# Mutating a nanobody against a lungfish lectin-like protein

The target was a lectin-like protein from *Protopterus annectens*, possibly a single domain of it, and the binder was a 118-residue nanobody.

Target sequence: MKSLVLFLSFLAVAWCTPKGLRGELHQNSTNGPQIEKTMIYGTATIHYFSTPKTFTDAEMYCRRYGRNGHLVSIHGVKLNNLVLHLVKYTHGKSTHTTWIGGMRFLQAQNYIWTDGSKWNYSKWVPGEPNNVKQKELCSEMYTGDYKPGLWNDVDCAKTRPFVCFY

Starting design: QVQLQESGGGLVQAGGSLRLSCAASGSISSADIMGWYRQAPGKEREFVAAILSSRATSYADSVKGRFTISRDNAKNTVYLQMNSLKPEDTAVYYCAVLLTLSSGKVYWGQGTQVTVSS

Computed backbone of the complex, before any changes:
């Protein structure tokens, strides 16, 4: 049984659903307009959701799409630029960040992609990641006007818009 | 409340193998992250390995190629297969579970002793 909210992908407003359909337009009075955007990349879909979730909630949400949905793993400059282009907001000059699928476990030395793919590309802001070993650290992309396309590490418990890949 | 039950520790000769298990019980259906840490006498606790519910893994450099982490999501159980053990692997091994990243709370087991004799 599919308990689904329809969604649309529009320049101004969007909404998300658990199905991999095109974006839907929904208005949410508590968080402003919700936006979903999709793009085809080879045989996969890149799917942006503006509704903030913690890293794990976002990852779990992505896994409901397709057979192998995850937060996006990025293995080269081409996909990095496409994700940025898909998401980038032009609402004023405010900073905007978006979950991508990299994380580092408490006190671990290395980052991993949640989809299990090889960690072989990164686009960190210079000086990041800062290797704070006392917390789980998760990767976000700057997707507004500030340092667009570069990555930052942040507390995984924060909530962010996110990009699924399925 | 989450309870963690470690097992599989013991005494083993250098070059030998052990398999640790840790079962998480209580009000949980699936943990976001499960992992293993260890503490040798007089040293700080250090990371050994961790695994997400997706089965993505990470290892400390000192154990890569020798240790393998795996999990059984239906049983909420994490395993650590330890091969080619060295005396330097002697420590109390602790299971660690993070149920959800939003909580930020790490649950720790009581620890199981691993002793590798030369």
């Amino acid at each position: 049984m599919k308990s689904l909210v329809l969604f649309l992908s529009f320049l101004a407003v969007a909404w998300c659903t658990p199905k991999g359909l095109r974006g839907e337009l929904h208005q949410n009075s508590t968080n402003g307009p919700q936006i979903e955007k999709t793009m085809i990349y080879g045989t996969a879909t890149i799917h942006y959701f503006s509704t903030p979730k913690t890293f794990t909630d976002a990852e779990m949400y992505c896994r409901r799409y397709g057979r192998n949905g995850h937060l996006v793993s990025i293995h080269g400059v081409k996909l990095n630029n496409l994700v940025l282009h898909l998401v980038k907001y032009t609402h004023g000059k405010s900073t905007h960040t978006t979950w991508i699928g990299g994380m580092r476990f408490l006190q671990a030395q290395n980052y991993i992609w949640t989809d299990g793919s090889k960690w072989n590309y990164s686009k960190w802001v210079p000086g990041e990641p800062n290797n704070v070993k006392q917390k789980e650290l998760c990767s976000e992309m700057y997707t507004g006007d500030y340092k667009p396309g570069l990555w930052n590490d942040v507390d995984c418990a924060k909530t962010r818009p996110f990009v699924c890949f399925y | 409340q989450v309870q963690l039950q470690e097992s599989g520790g013991g005494l083993v000769q250098a070059g030998g193998s052990l398999r640790l298990s840790c079962a998480a019980s209580g009000s949980i259906s699936s943990a976001d992250i499960m992992g293993w840490y260890r503490q040798a006498p007089g040293k700080e606790r250090e990371f050994v390995a961790a695994i997400l519910s997706s089965r993505a893994t990470s290892y400390a450099d000192s154990v890569k190629g020798r240790f393998t982490i795996s999990r059984d999501n239906a049983k909420n159980t994490v395993y650590l297969q330890m091969n080619s053990l060295k005396p330097e692997d002697t420590a109390v091994y602790y299971c660690a579970v993070l149920l959800t990243l939003s909580s930020g709370k790490v649950y720790w087991g009581q620890g199981t002793q691993v002793t590798v004799s030369s």

All structures and binding outcomes were computed rather than measured. Numbering runs sequentially along each chain and follows no antibody scheme.

The starting design gathered Ile33 of CDR1, framework Phe47, and Ala50, Leu52 and Ser58 of CDR2 around target Phe105. Framework Tyr37 and Trp108 lay against target Leu106, with Tyr37 hydrogen-bonding to its backbone. At another patch, binder Asp32 hydrogen-bonded to target Thr56, while Leu101 of CDR3 rested on target Phe55, Thr56, Glu136 and Cys156.

## 1. Ser53Ile, Ser54Asp

The candidate carrying Ser53Ile and Ser54Asp was predicted to come out behind the starting design. Both CDR2 serines had sat at the rim, Ser53 grazing target Met60 and Arg63, and Ser54 grazing target Glu59, Arg63, His70 and Thr114. The mutant could not be placed reliably, so repulsion between the aspartate and target Glu59 was only a possibility. Neither mutation was kept.

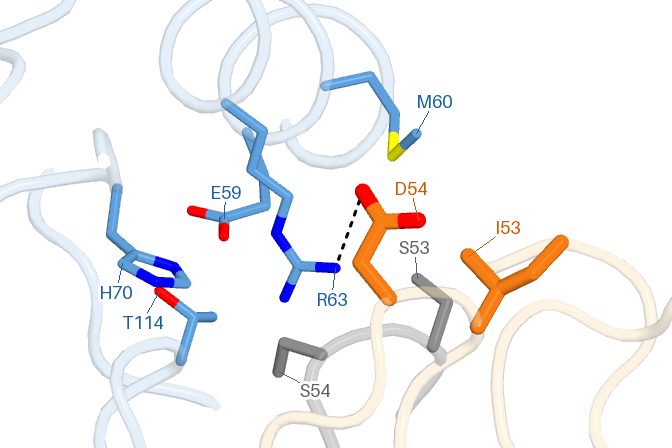
Ser53Ile and Ser54Asp near target Glu59, Met60, Arg63 and His70, with old side chains gray, new ones orange and target residues blue. Throughout, dashed lines are the polar contacts of just the one model drawn; the text counts only contacts that most of the models share.

## 2. Ala50Trp, Ala56Ser

The Ala50Trp and Ala56Ser mutant was computationally classed as affinity-reducing. In CDR2, Ala50 had touched target Phe105, and Ala56 target Thr114. No dependable binding arrangement emerged. An indole may have been too large for the space a methyl group had filled, though the mutations were not separated. The starting design stayed.

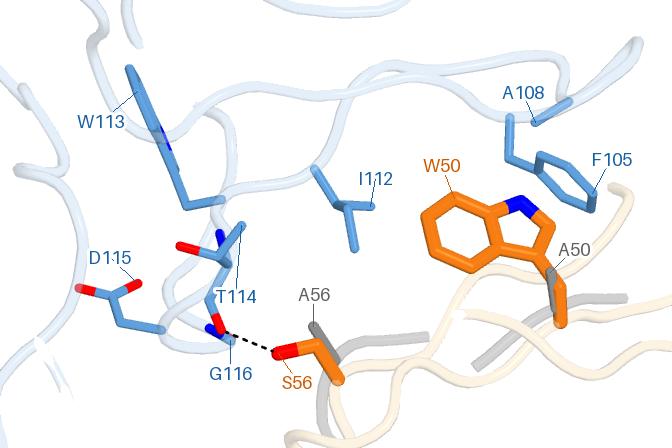
Ala50Trp and Ala56Ser beside target Phe105, Ile112 and Thr114.

## 3. Asp32Asn, Ile33Met, Ser53Leu, Leu101Ile

Following Asp32Asn, Ile33Met, Ser53Leu and Leu101Ile, the binder was expected to hold the target more tightly. In CDR3, Ile101 retained target Phe55 and Cys156, gave up target Glu136, reached target Met103 and hydrogen-bonded through its own backbone to target Thr56. Asn32 lost the aspartate's bond to that threonine. Met33 stayed against target Phe105, and Leu53 only brushed target Arg63.

The β-branched isoleucine may have seated CDR3 better on this hydrophobic patch, but no single mutation could be credited. All four entered the working design.

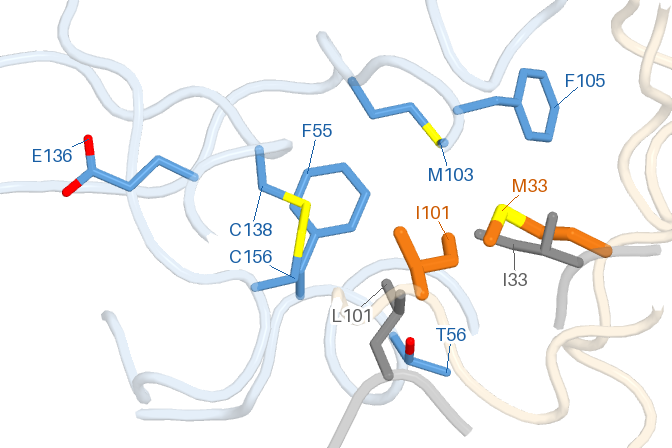
Leu101Ile and Ile33Met with target Phe55, Thr56, Met103 and Phe105.

## 4. Met33Leu, Leu52Phe, Leu53Arg, Ser54Pro

Owing to Met33Leu, Leu52Phe, Leu53Arg and Ser54Pro, the modelled complex weakened. Leu33 added contact with target Met103, but Phe52 left the hydrophobic target residues Met103, Phe105 and Ile112 for the charged Glu59 and Arg63. Arg53 met target His70 and bonded to the backbone of target Asp115, while bringing its positive charge close to target Arg63. Pro54, unable to donate a hydrogen bond, lost the serine's link to the backbone of target Thr114. These costs plausibly outweighed the gains, and the set was dropped.

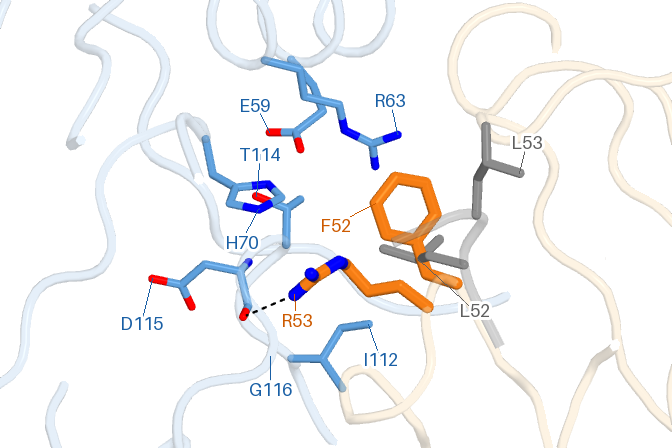
Leu52Phe and Leu53Arg among target Glu59, Arg63, His70 and Asp115.

## 5. Leu52Val, Ala56Ile

Following Leu52Val and Ala56Ile, the complex showed greatly impaired predicted binding. The shorter Val52 still met target Met103 and Phe105 but no longer reached Ile112 or Thr114. Ile56 pressed on target Arg63 and Thr114, whereas alanine had only skimmed the surface. Hydrogen bonds from binder Ser54 to target Thr114 and from binder Ile101 to target Thr56 also disappeared, suggesting that redistributing bulk in CDR2 had unsettled the wider interface. The working design was unchanged.

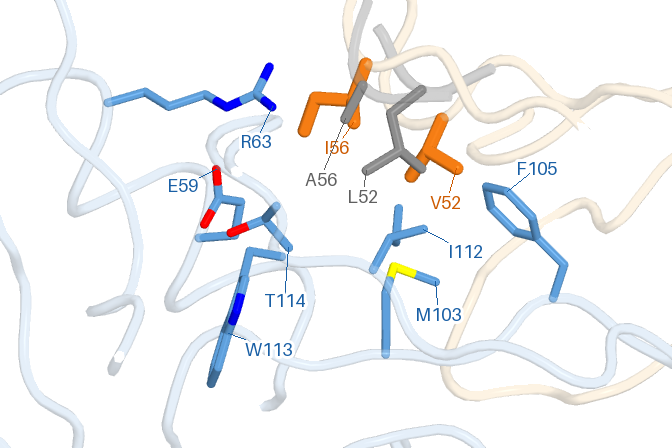
Leu52Val and Ala56Ile with target Arg63, Met103, Phe105 and Thr114.

## 6. Ala50Asn, Thr57Ile, Tyr59Leu

The Ala50Asn, Thr57Ile and Tyr59Leu mutant was predicted to bind far less avidly than the working design. Binder Thr57 and Tyr59 had made only glancing contact with target Ile112 and Asn110, respectively, whereas Ala50 had sat against target Phe105. Burying a polar amide beside that ring could have been costly, but the model was too uncertain to show it. The candidate was set aside.

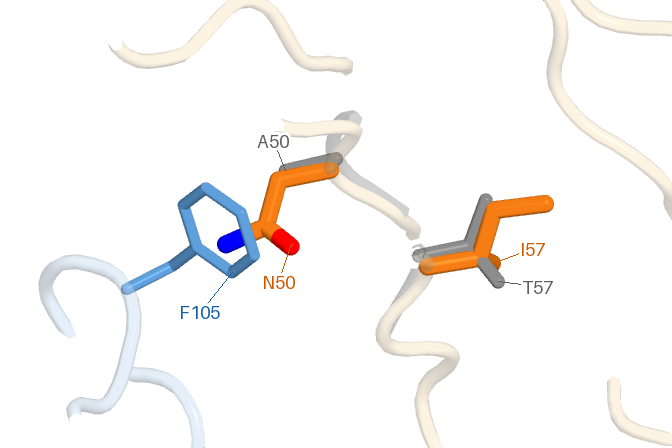
Ala50Asn and Thr57Ile near target Phe105, with the variant laid onto the earlier design's pose.

## 7. Ala50Arg, Ser58Gly, Ser103Asp

If tested, the candidate with Ala50Arg, Ser58Gly and Ser103Asp would be expected to fall far behind the working design. Binder Ala50 and Ser58 had both flanked target Phe105, while Ser103 of CDR3 had no steady partner. The mutant found no trustworthy placement. A long, charged arginine beside the aromatic ring was a reasonable suspect, though an unproven one. Nothing was carried forward.

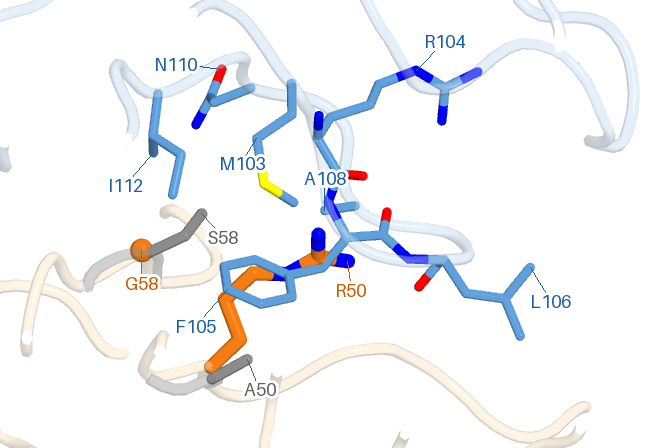
Ala50Arg and Ser58Gly, overlaid on the earlier design's pose, near target Met103, Arg104, Phe105 and Ile112.

## 8. Ser54Thr, Gly104Arg

For Ser54Thr with Gly104Arg, the computed classification was affinity-enhancing. Thr54 preserved the hydrogen bond to the backbone of target Thr114 and, with its extra methyl group, settled against target Arg63 and His70. In CDR3, where glycine had made no lasting contact, Arg104 formed a salt bridge with target Asp155 and lay along target Lys135 despite their like charges. Contact with target Cys156 passed from binder Ile101 to Ser102.

The added packing, the salt bridge or both might have accounted for the gain. Both mutations joined the working design.

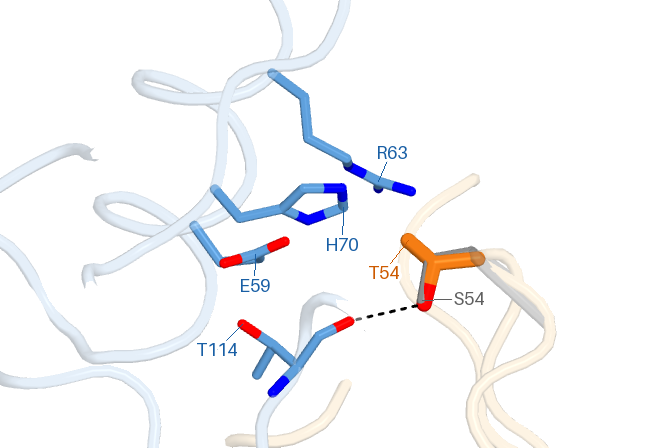
Ser54Thr beside target Glu59, Arg63, His70 and Thr114.

## 9. Ser30Gly, Tyr59Asn, Val106Glu

Following Ser30Gly, Tyr59Asn and Val106Glu, the nanobody was predicted to bind much less tightly. In CDR1, Gly30 lost faint contacts with target Met60 and Arg63, and Ala31 also left that methionine. Asn59 grazed target Asn110 as tyrosine had. In CDR3, Glu106 leaned on target Leu106, which valine had scarcely reached, and binder Tyr37 switched its hydrogen bonding from the backbone of target Leu106 to those of Phe105 and Gln107.

A carboxylate beside leucine may have been unfavorable, but the contacts did not clearly explain so large a loss. The mutations were discarded.

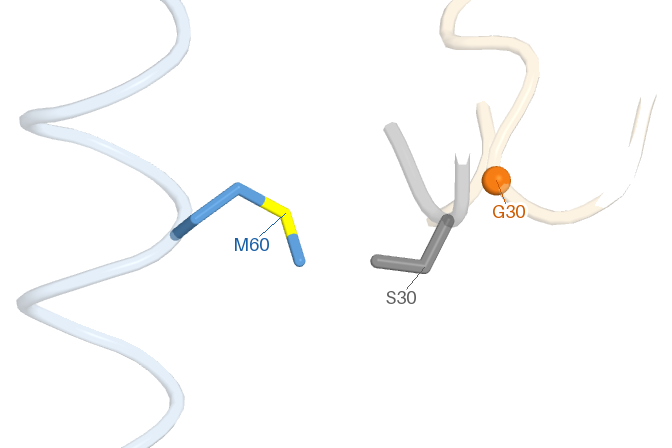
Ser30Gly near target Met60.

## 10. Ser30Gly, Ser102Arg, Arg104Trp

With Ser30Gly, Ser102Arg and Arg104Trp, the modelled complex weakened sharply. Binder Ser102 had hydrogen-bonded with target Thr56 and the backbone of target Cys156, whereas Arg102 held no steady contact. Trp104 reached that cysteine but forfeited the salt bridge to target Asp155, and Gly30 again lost its light contacts.

Binder Ile101 also lost target Met103 and its bond to target Thr56. New contacts from binder Asn32 and Leu53 apparently could not offset the disturbance of a closely fitted CDR3. The working design stood.

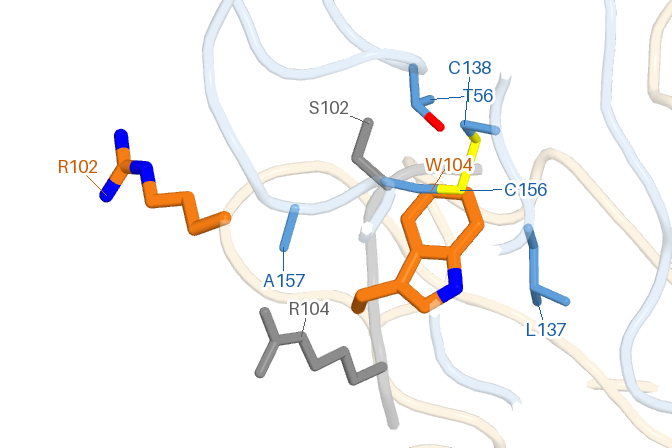
Ser102Arg and Arg104Trp near target Thr56 and Cys156, with the old binder laid onto the new pose.

## 11. Leu52Val, Thr54Asn, Ala56Tyr, Ser102Leu

After Leu52Val, Thr54Asn, Ala56Tyr and Ser102Leu, predicted binding was severely impaired. The set shortened the CDR2 leucine spanning target Met103, Phe105, Ile112 and Thr114, replaced the threonine beside target His70, and put a large ring where alanine had sufficed. It also removed the CDR3 hydroxyl near target Thr56 and Cys156. Without a reliable structure, the loss could not be apportioned, and none was retained.

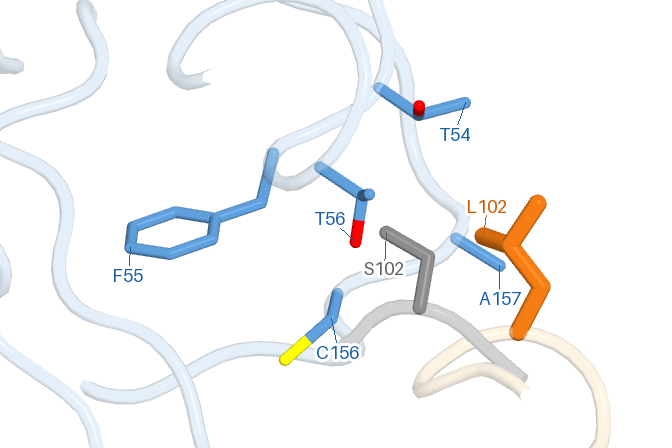
Ser102Leu beside target Phe55, Thr56 and Cys156.

## 12. Ser58Phe, Tyr59Ala, Ile101Val, Arg104Gly

The Ser58Phe, Tyr59Ala, Ile101Val and Arg104Gly mutant was expected to bind much less avidly than the working design. The nanobody sat differently. Phe58 lay on target Met103 and Thr114 instead of Phe105, and Ala59 skimmed target Gly116. Val101 left target Phe55, Thr56 and Met103 for faint contacts around target Lys135, while Gly104 could form no salt bridge. Added bulk in CDR2 and a trimmed CDR3 may together have displaced the binder. The candidate was not adopted.

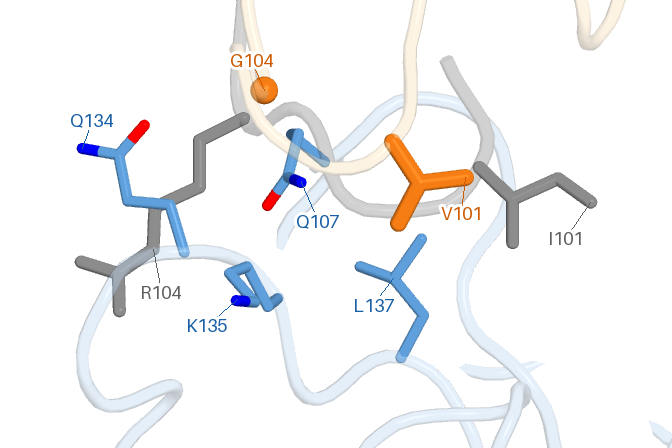
Ile101Val and Arg104Gly near target Gln107, Gln134, Lys135 and Leu137, with the old binder superposed on the new pose.

## 13. Met33Ile, Ser58Gly, Thr100Leu

The candidate with Met33Ile, Ser58Gly and Thr100Leu was predicted to come out far ahead of the working design. The restored Ile33 stayed on target Phe105, and Leu100 of CDR3 met target Thr56 as threonine had. Gly58 eased away from target Phe105, only brushing it and Ile112. Binder Ala31 lost target Met60, and Thr54 lost its hydrogen bond to target Thr114.

These contacts did not explain the large gain. Glycine might have given the target's ring more room, or leucine might have buried more nonpolar surface. All three mutations were carried forward.

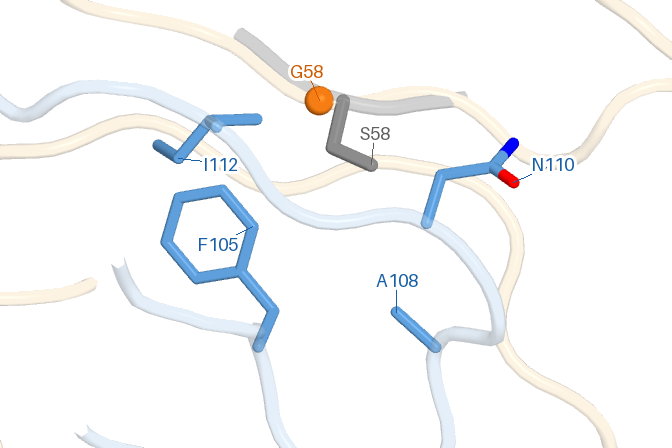
Ser58Gly with target Phe105, Ala108, Asn110 and Ile112.

## 14. Ala50Phe, Thr54Ser

The Ala50Phe and Thr54Ser mutant was classed by prediction as strongly affinity-reducing. Binder Ala50 had adjoined target Phe105, and Thr54 had rested on target Arg63 and His70. The new contacts could not be established. Since serine at 54 had been compatible with earlier complexes, crowding by Phe50 seemed the likelier cause. The pair was dropped.

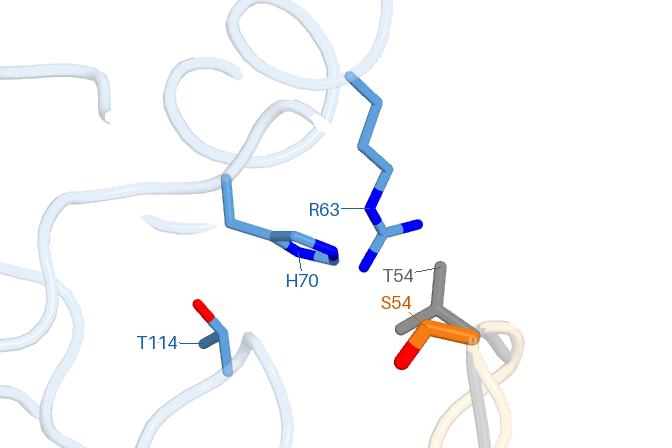
Thr54Ser near target Arg63, His70 and Thr114, with the variant placed on the earlier design's pose.

## 15. Ile33Tyr, Ala50Ile, Thr54Asp, Ile101Leu

Following Ile33Tyr, Ala50Ile, Thr54Asp and Ile101Leu, the binder was expected to grip far less tightly. Positions 33 and 50 both grew beside target Phe105, position 54 gained a charge, and position 101 changed its branching at target Phe55 and Met103. No convincing complex was obtained, so overfilling around the target's Phe105 remained an inference. The working design was retained.

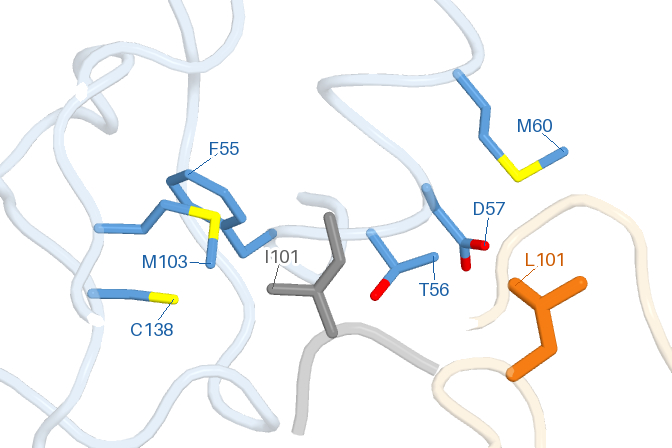
Ile101Leu, overlaid on the earlier design's pose, near target Phe55, Thr56 and Met103.

## 16. Asn32Glu, Ala50Lys, Ile51Val

Owing to Asn32Glu, Ala50Lys and Ile51Val, the complex was computed to weaken greatly. Binder Asn32 had lightly touched target Thr56 and Arg63, and Ile51 had just reached target Phe105. The mutant's position was unresolved, but lysine at 50 probably brought unwelcome length and charge against that ring. These mutations were not kept.

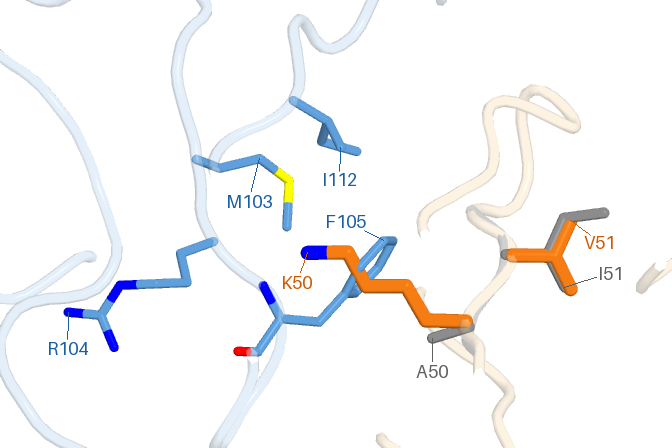
Ala50Lys and Ile51Val near target Met103, Arg104 and Phe105, with the variant laid onto the earlier design's pose.

## The final design

Candidate 13 was the best overall, with a confidently modelled interface and far better predicted binding than the start.

Final sequence: QVQLQESGGGLVQAGGSLRLSCAASGSISSANIMGWYRQAPGKEREFVAAILLTRATGYADSVKGRFTISRDNAKNTVYLQMNSLKPEDTAVYYCAVLLLISSRKVYWGQGTQVTVSS

It carried Asp32Asn, Ser53Leu, Ser54Thr, Ser58Gly, Thr100Leu, Leu101Ile and Gly104Arg, with position 33 back at isoleucine.

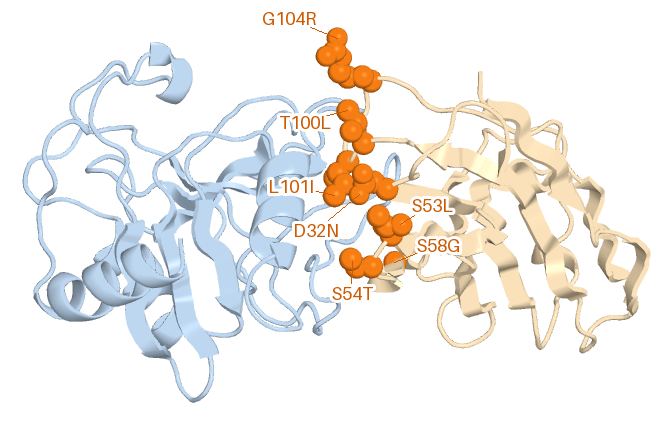
The whole final complex, with the target pale blue, the binder pale orange and side chains differing from the start as orange spheres.

## What the target wants from a binder

The predictions favored a close hydrophobic enclosure for target Phe105, built from aliphatic Ile33 and Leu52, aromatic Phe47 and small Ala50, with glycine or serine at 58. Alongside it, framework Tyr37 hydrogen-bonded to the backbone of target Leu106, and framework Asp61 to target Asn110. Binder Thr54 offered a compact, neutral fit against target Arg63 and His70.

In CDR3, the favored combination placed Leu100 on target Thr56 and Ile101 on target Phe55 and Met103, with the isoleucine's backbone bonded to target Thr56. Binder Ser102 and Arg104 seemed worth preserving, although their earlier bonds were not among the final design's main contacts.

Above all, the predictions argued against enlarging Ala50. Every candidate that did so, whether with an aromatic, aliphatic, polar or charged residue, lacked a reliable pose. They also disfavored valine or phenylalanine at 52, aspartate at 54, anything larger than alanine at 56 and bulk at 102. Because mutations always came in groups, these preferences were inferred from recurring patterns.